# Side-chain changes in a minibinder against ThiS

The binder covers a patch of the bacterial sulfur carrier protein ThiS formed by β-strands, neighbouring loops and the glycine-rich C-terminal tail. Valines and a phenylalanine lie on this surface alongside charged glutamate and arginine side chains.

Target sequence: MKVRVNGREESLPDGNVTLQELVETRGLVPERVVVELNLEVIPREHWPTVSLQAEDSVELVSFVGGG

Starting binder, 94 residues: SRERRYRRAFETFYYMAADSGRQFMSGEVSASLAFRVLKHLAEEAYEAAKGHPKYARVLEELLAYFERVGDDEFEARFGEFEAIMDKIEALVLQ

Modelled complex:
């Protein structure tokens, strides 16, 4: 299936790819990432239950630094 | 201690919010994305640190800003956001 991630089209495996899997496969630190799906921020506790669909638009906003 | 947990949550928010503001100012993220991210971060910080009266007060001011300023107004009213972040920074530096 095709989705947009951070403004770029990407092909993901067919089937149930969750937001949690998306974050994990990119090696991002979950505590330092905000995920926006189709203009809505999805809290981290919901990532395992939200599956991507074709044509979804995802922003993965990651932060560095902090204490 | 609860005090240390509140402070850690508050400081973590400060660093992430400062980085998000920098991403907006550099053009790395759009104003509307920065707005939604910052609003979310502020909501999480409030829930984590609201047991500390000083942190709760300034975070409530920030949340009130996000209730009255929309994502389409954020760029034009960024100075109001920065003024509140200055108060937050002052508490982090204490």
């Amino acid at each position: 299936m095709k989705v947009r991630v951070n403004g770029r089209e990407e092909s993901l495996p067919d089937g149930n790819v969750t937001l949690q899997e998306l974050v994990e496969t990119r090696g991002l630190v979950p505590e330092r990432v905000v995920v926006e799906l189709n203009l809505e921020v999805i809290p981290r506790e919901h990532w395992p239950t939200v599956s991507l669909q074709a044509e979804d638009s995802v922003e993965l906003v990651s932060f560095v630094g902090g204490g | 201690s609860r005090e240390r947990r509140y402070r850690r949550a508050f400081e973590t928010f400060y660093y992430m919010a400062a980085d998000s503001g920098r991403q907006f100012m550099s053009g790395e993220v759009s104003a509307s994305l920065a707005f939604r991210v910052l609003k979310h971060l502020a909501e999480e910080a409030y829930e984590a640190a609201k047991g500390h009266p000083k942190y709760a007060r300034v975070l409530e001011e920030l949340l009130a800003y996000f209730e009255r300023v929309g994502d389409d107004e954020f760029e034009a009213r960024f100075g109001e956001f920065e003024a509140i972040m200055d108060k937050i920074e002052a508490l982090v530096l204490q």

Helix 1 of the binder lies against target Arg32 and the tail from Ser62 to Gly66, while helix 2 crosses the strands around target Val34 and Val61. All structures and effects on binding described here are computed, not measured. Each design is built on and compared with the parent sequence, the best one up to that point.

## Met16 to Asp

Met16, on binder helix 1, rests against target Arg32 and Phe63. With Asp in its place, the binder is predicted to underperform the parent sequence. Asp16 forms a salt bridge with Arg32 and still touches Phe63, but binder Ser20 loses contact with Phe63, and binder Leu41 with target Val34. The charge pair probably cannot repay the loss of nonpolar packing, and Met stays.

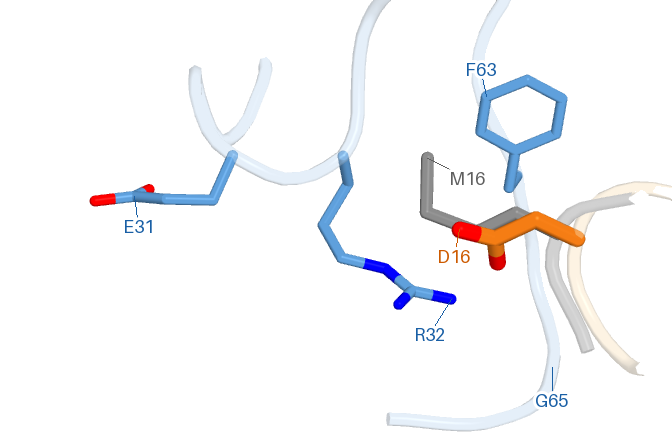
Met16 to Asp beside target Glu31, Arg32, Phe63 and Gly65, with the old side chain gray, the new one orange and target residues blue. In every panel, a dashed line is a polar contact in that particular model; the description keeps to bonds found in a majority of the models.

## Glu67 to Leu

Glu67, on binder helix 3, makes no lasting contact with ThiS. The binder bearing Leu here is expected to stick about as well as the parent sequence. Leu does not engage the target either, which likely explains the tie, and the change is dropped.

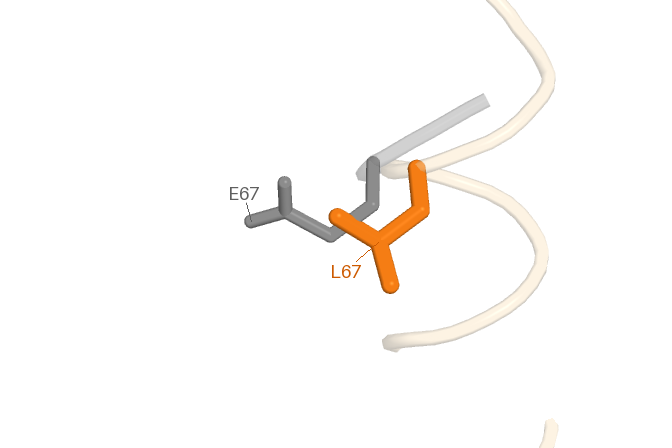
Glu67 to Leu, with no target residue near enough to show.

## Leu41 to Val

Leu41, on binder helix 2, meets target Val34 and Phe63. Changing it to Val yields a looser predicted binder. The complex cannot be modelled reliably, so the new contacts are unknown. Val may be too short to reach this nonpolar pair, and it suits a helix less well. Leu is kept.

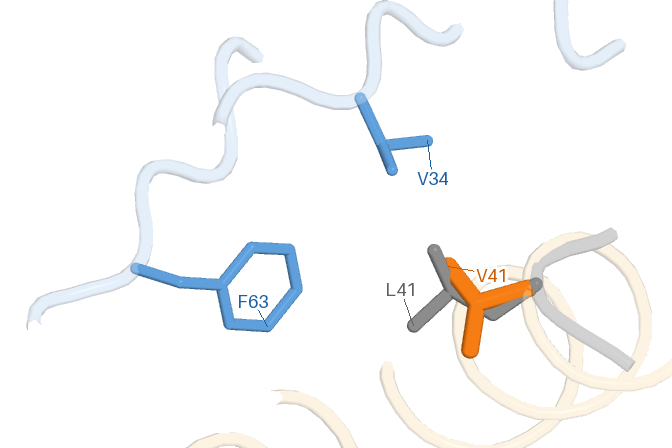
Leu41 to Val, with target Val34 and Phe63.

## Ser32 to Gly

Ser32, on binder helix 2, has no consistent partner on the target. With Gly here, the design is predicted to outperform the parent sequence. Gly has no partner either, so the contacts do not explain the gain. The change is carried forward.

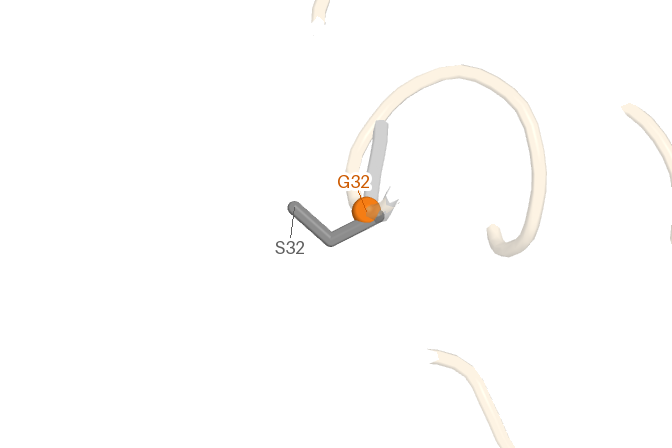
Ser32 to Gly, with no target residue within drawing range.

## Arg36 to Asn and Val37 to Ile

On binder helix 2, Arg36 forms a salt bridge with target Glu36, and Val37 sits against target Val34, Val61 and Phe63. The binder bearing Asn36 and Ile37 is predicted to stick far worse than the parent sequence, and its placement on ThiS becomes uncertain. A lost charge pair, crowding by the larger Ile, or both could be responsible. Neither change is kept.

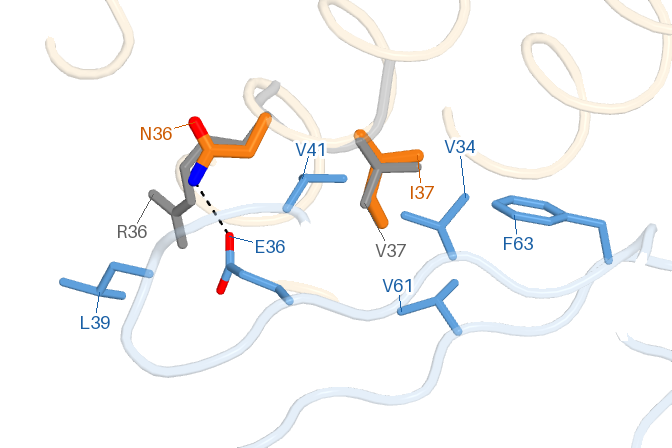
Arg36 to Asn and Val37 to Ile, with target Val34, Glu36, Leu39, Val41, Val61 and Phe63.

## Tyr15 to Phe

Tyr15, on binder helix 1, lies against target Gly66. Changing it to Phe yields a binder computed to be roughly equivalent to the parent sequence. The ring now touches target Gly65 as well as Gly66, and the tie suggests that the hydroxyl contributes little. Tyr remains.

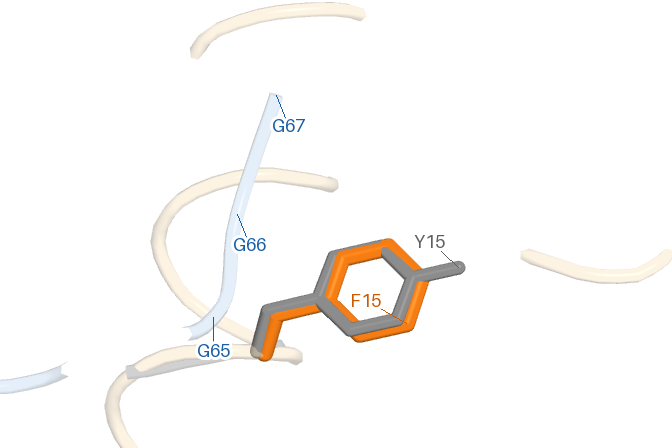
Tyr15 to Phe, with target Gly65, Gly66 and Gly67.

## Ser20 to Ala

Ser20, on binder helix 1, touches target Phe63. With Ala substituted, the binder is predicted to outperform the parent sequence. Ala keeps the same contact, but its methyl group probably suits the aromatic ring better than a hydroxyl does, and it also favors helix formation. Ala20 joins the parent sequence.

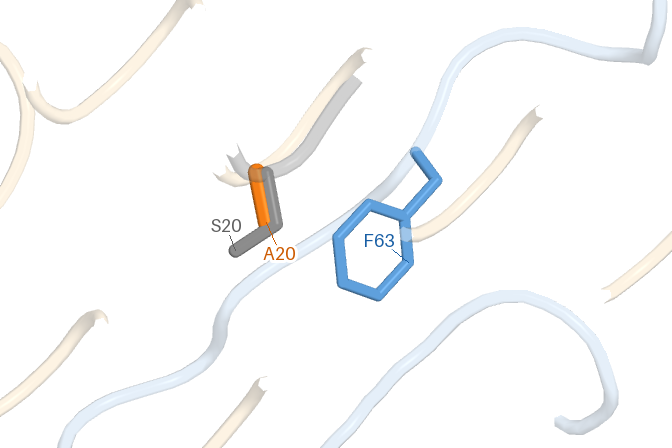
Ser20 to Ala, with target Phe63.

## Asp19 to Ile

Asp19, on binder helix 1, leans on target Phe63 and hydrogen bonds to the backbone of target Val64. The binder bearing Ile here is expected to stick far worse than the parent sequence. Ile still meets Phe63, but the hydrogen bond disappears, and binder Tyr15 loses target Gly66. Asp, which is retained, may help hold the tail in place.

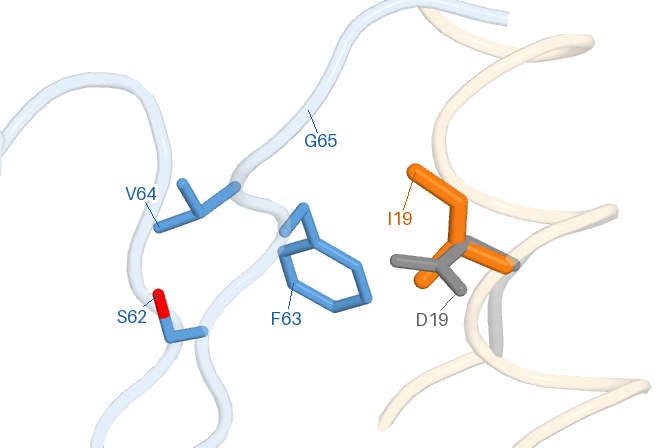
Asp19 to Ile, with target Ser62, Phe63, Val64 and Gly65.

## Leu33 to Tyr

Leu33, on binder helix 2, nestles among the target's strand residues Glu36, Glu59 and Val61. Changing it to Tyr yields a much looser predicted binder. No dependable arrangement of the complex emerges, plausibly because the ring is too bulky for this site. Leu stays.

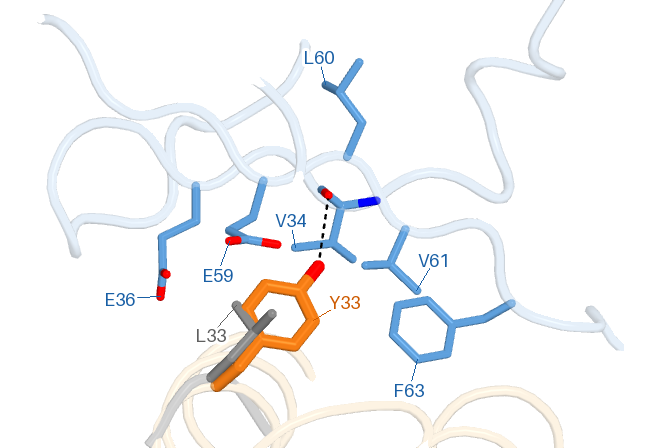
Leu33 to Tyr, with target Val34, Glu36, Glu59, Leu60, Val61 and Phe63.

## Asp19 to Val

This design puts Val in place of binder Asp19, the partner of target Phe63 and the Val64 backbone. It is predicted to underperform the parent sequence by a wide margin and is set aside. Like Ile, Val touches Phe63 but offers no hydrogen bond acceptor, which points to the missing polar contact as the common cause.

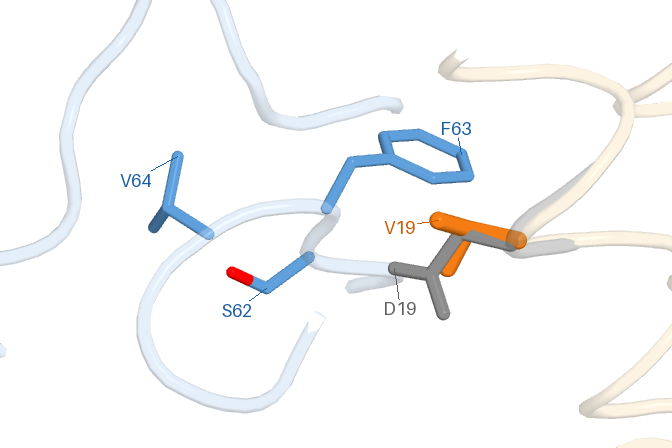
Asp19 to Val, with target Ser62, Phe63 and Val64.

## Leu33 to Phe

Here Phe replaces binder Leu33, which contacts target Glu36, Glu59 and Val61. This binder is predicted to stick far worse than the parent sequence and cannot be positioned with confidence. Since Phe lacks the hydroxyl of Tyr, the ring itself is the likely difficulty in both designs. Leu is again kept.

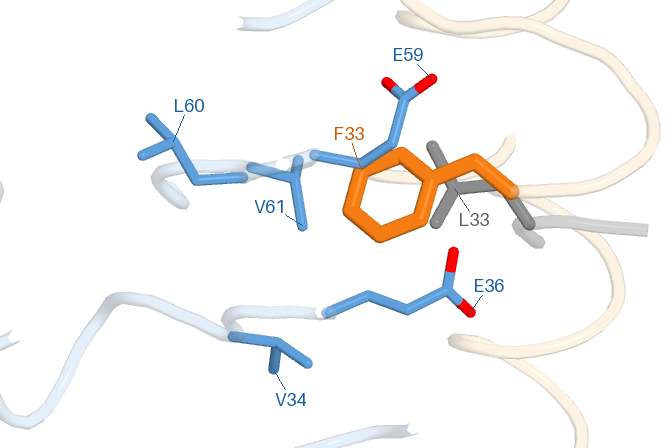
Leu33 to Phe, with target Val34, Glu36, Glu59, Leu60 and Val61.

## Tyr65 to Leu

Tyr65, on binder helix 3, has no persistent contact with the target. Changing it to Leu yields predicted binding on a par with the parent sequence. Leu also stays out of the interface, consistent with helix 3 playing little direct part, and the change is not adopted.

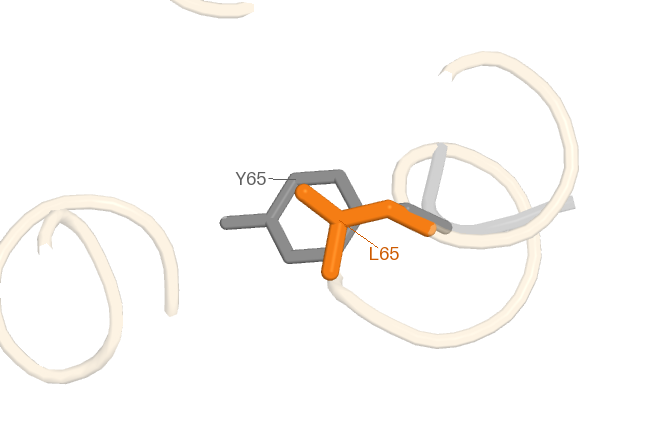
Tyr65 to Leu, with no target residue close enough to appear.

## Met16 to Phe

Binder Met16, which touches target Arg32 and Phe63, now becomes Phe. The design is predicted to outperform the parent sequence. Its partners are the same, but a flat ring probably fits more fully against the arginine side chain and the target's own ring than flexible Met does. Phe16 is carried forward.

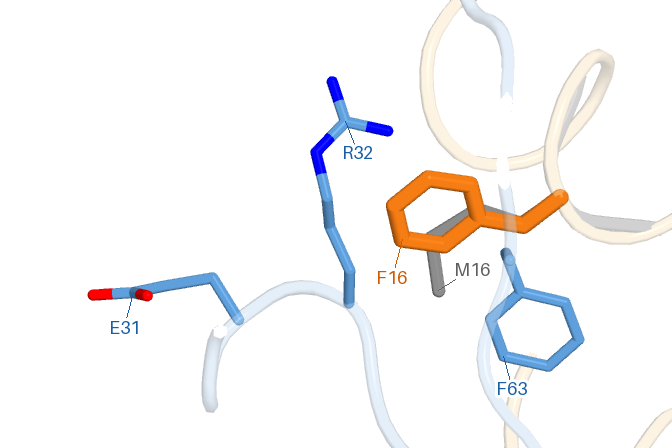
Met16 to Phe, with target Glu31, Arg32 and Phe63.

## Val29 to Ile and His40 to Phe

Val29, in a binder loop, has no regular target contact, while His40, on binder helix 2, meets target Val34 and Val41. The binder bearing Ile29 and Phe40 is expected to stick better than the parent sequence. Ile29 only grazes target Val61, whereas Phe40 keeps both valines and reaches target Pro43. Wider nonpolar coverage is a plausible reason, although neither change can be credited alone. Both are kept.

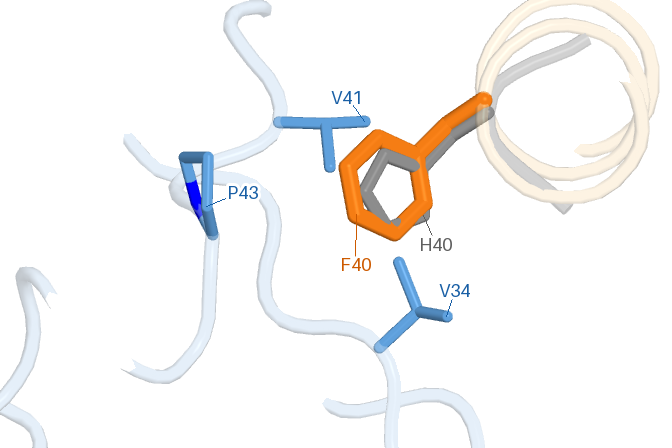
His40 to Phe, with target Val34, Val41 and Pro43.

## Phe16 to Val

Binder Phe16 spans target Arg32 and Phe63. Changing it to Val yields a looser predicted binder. Val16 reaches only Phe63, and although binder Ala20 picks up a contact with that ring, binder Val37 loses target Val61 and Phe63. The short, branched side chain may alter how both helices sit. Phe remains.

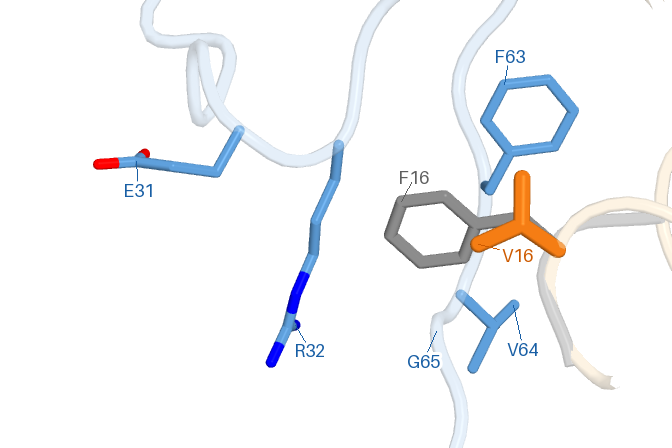
Phe16 to Val, with target Glu31, Arg32, Phe63, Val64 and Gly65.

## Phe16 to Met and Leu33 to Gln

Binder Phe16 contacts target Arg32 and Phe63, and binder Leu33 contacts target Glu36, Glu59 and Val61. With Met16 and Gln33, the design is predicted to fall far below the parent sequence. Met keeps the partners of Phe, but Gln trades the packing of Leu for a hydrogen bond to Glu59, and binder Leu41 loses Phe63. Met was the less favored residue earlier, and the lost packing at position 33 probably adds to the cost, though their shares are unknown. Neither change is kept.

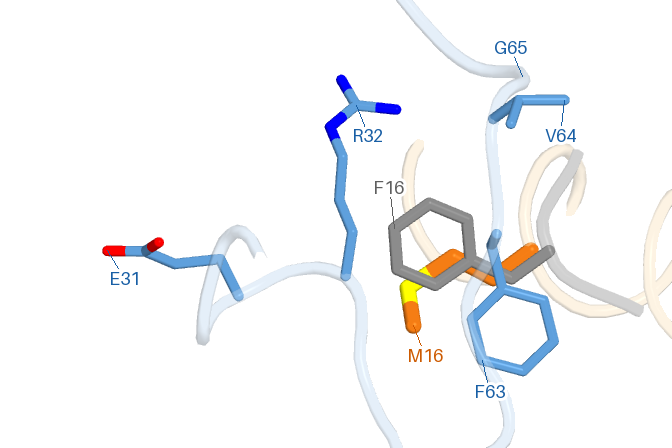
Phe16 to Met, with target Glu31, Arg32, Phe63, Val64 and Gly65.

## The combined changes

The best design carries Met16 to Phe, Ser20 to Ala, Val29 to Ile, Ser32 to Gly and His40 to Phe. It is predicted to bind far better than the starting binder, with a confidently modelled interface.

Its sequence: SRERRYRRAFETFYYFAADAGRQFMSGEISAGLAFRVLKFLAEEAYEAAKGHPKYARVLEELLAYFERVGDDEFEARFGEFEAIMDKIEALVLQ

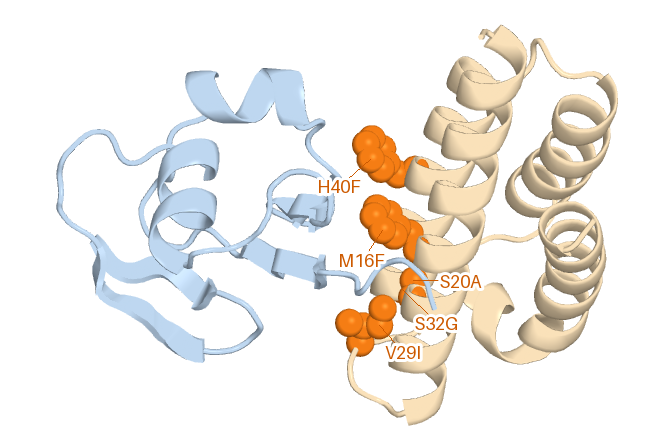
The whole final complex, with the target pale blue, the binder pale orange and side chains that differ from the start as orange spheres.

The predictions favor a binder that surrounds target Phe63 and the nearby valines with well-fitted nonpolar side chains. On binder helix 1, this means Phe at 16, a small Ala at 20, and either Tyr or Phe at 15 against the tail. On binder helix 2, it means Leu at 33 and 41. Val37 and Phe40 complete that face, though both were varied only alongside other changes. Binder Gly32 is also favored, for reasons the contacts do not reveal.

Polar contacts border this packing. Binder Asp19 appears important for its hydrogen bond to the target Val64 backbone. The best design also retains binder Arg36, paired with target Glu36, and the untested binder Gln23, bonded to the target Ser62 backbone. On the binder, the predictions argue against aromatic rings at 33, Ile or Val at 19, Asp or Val at 16, and shortening Leu41 to Val.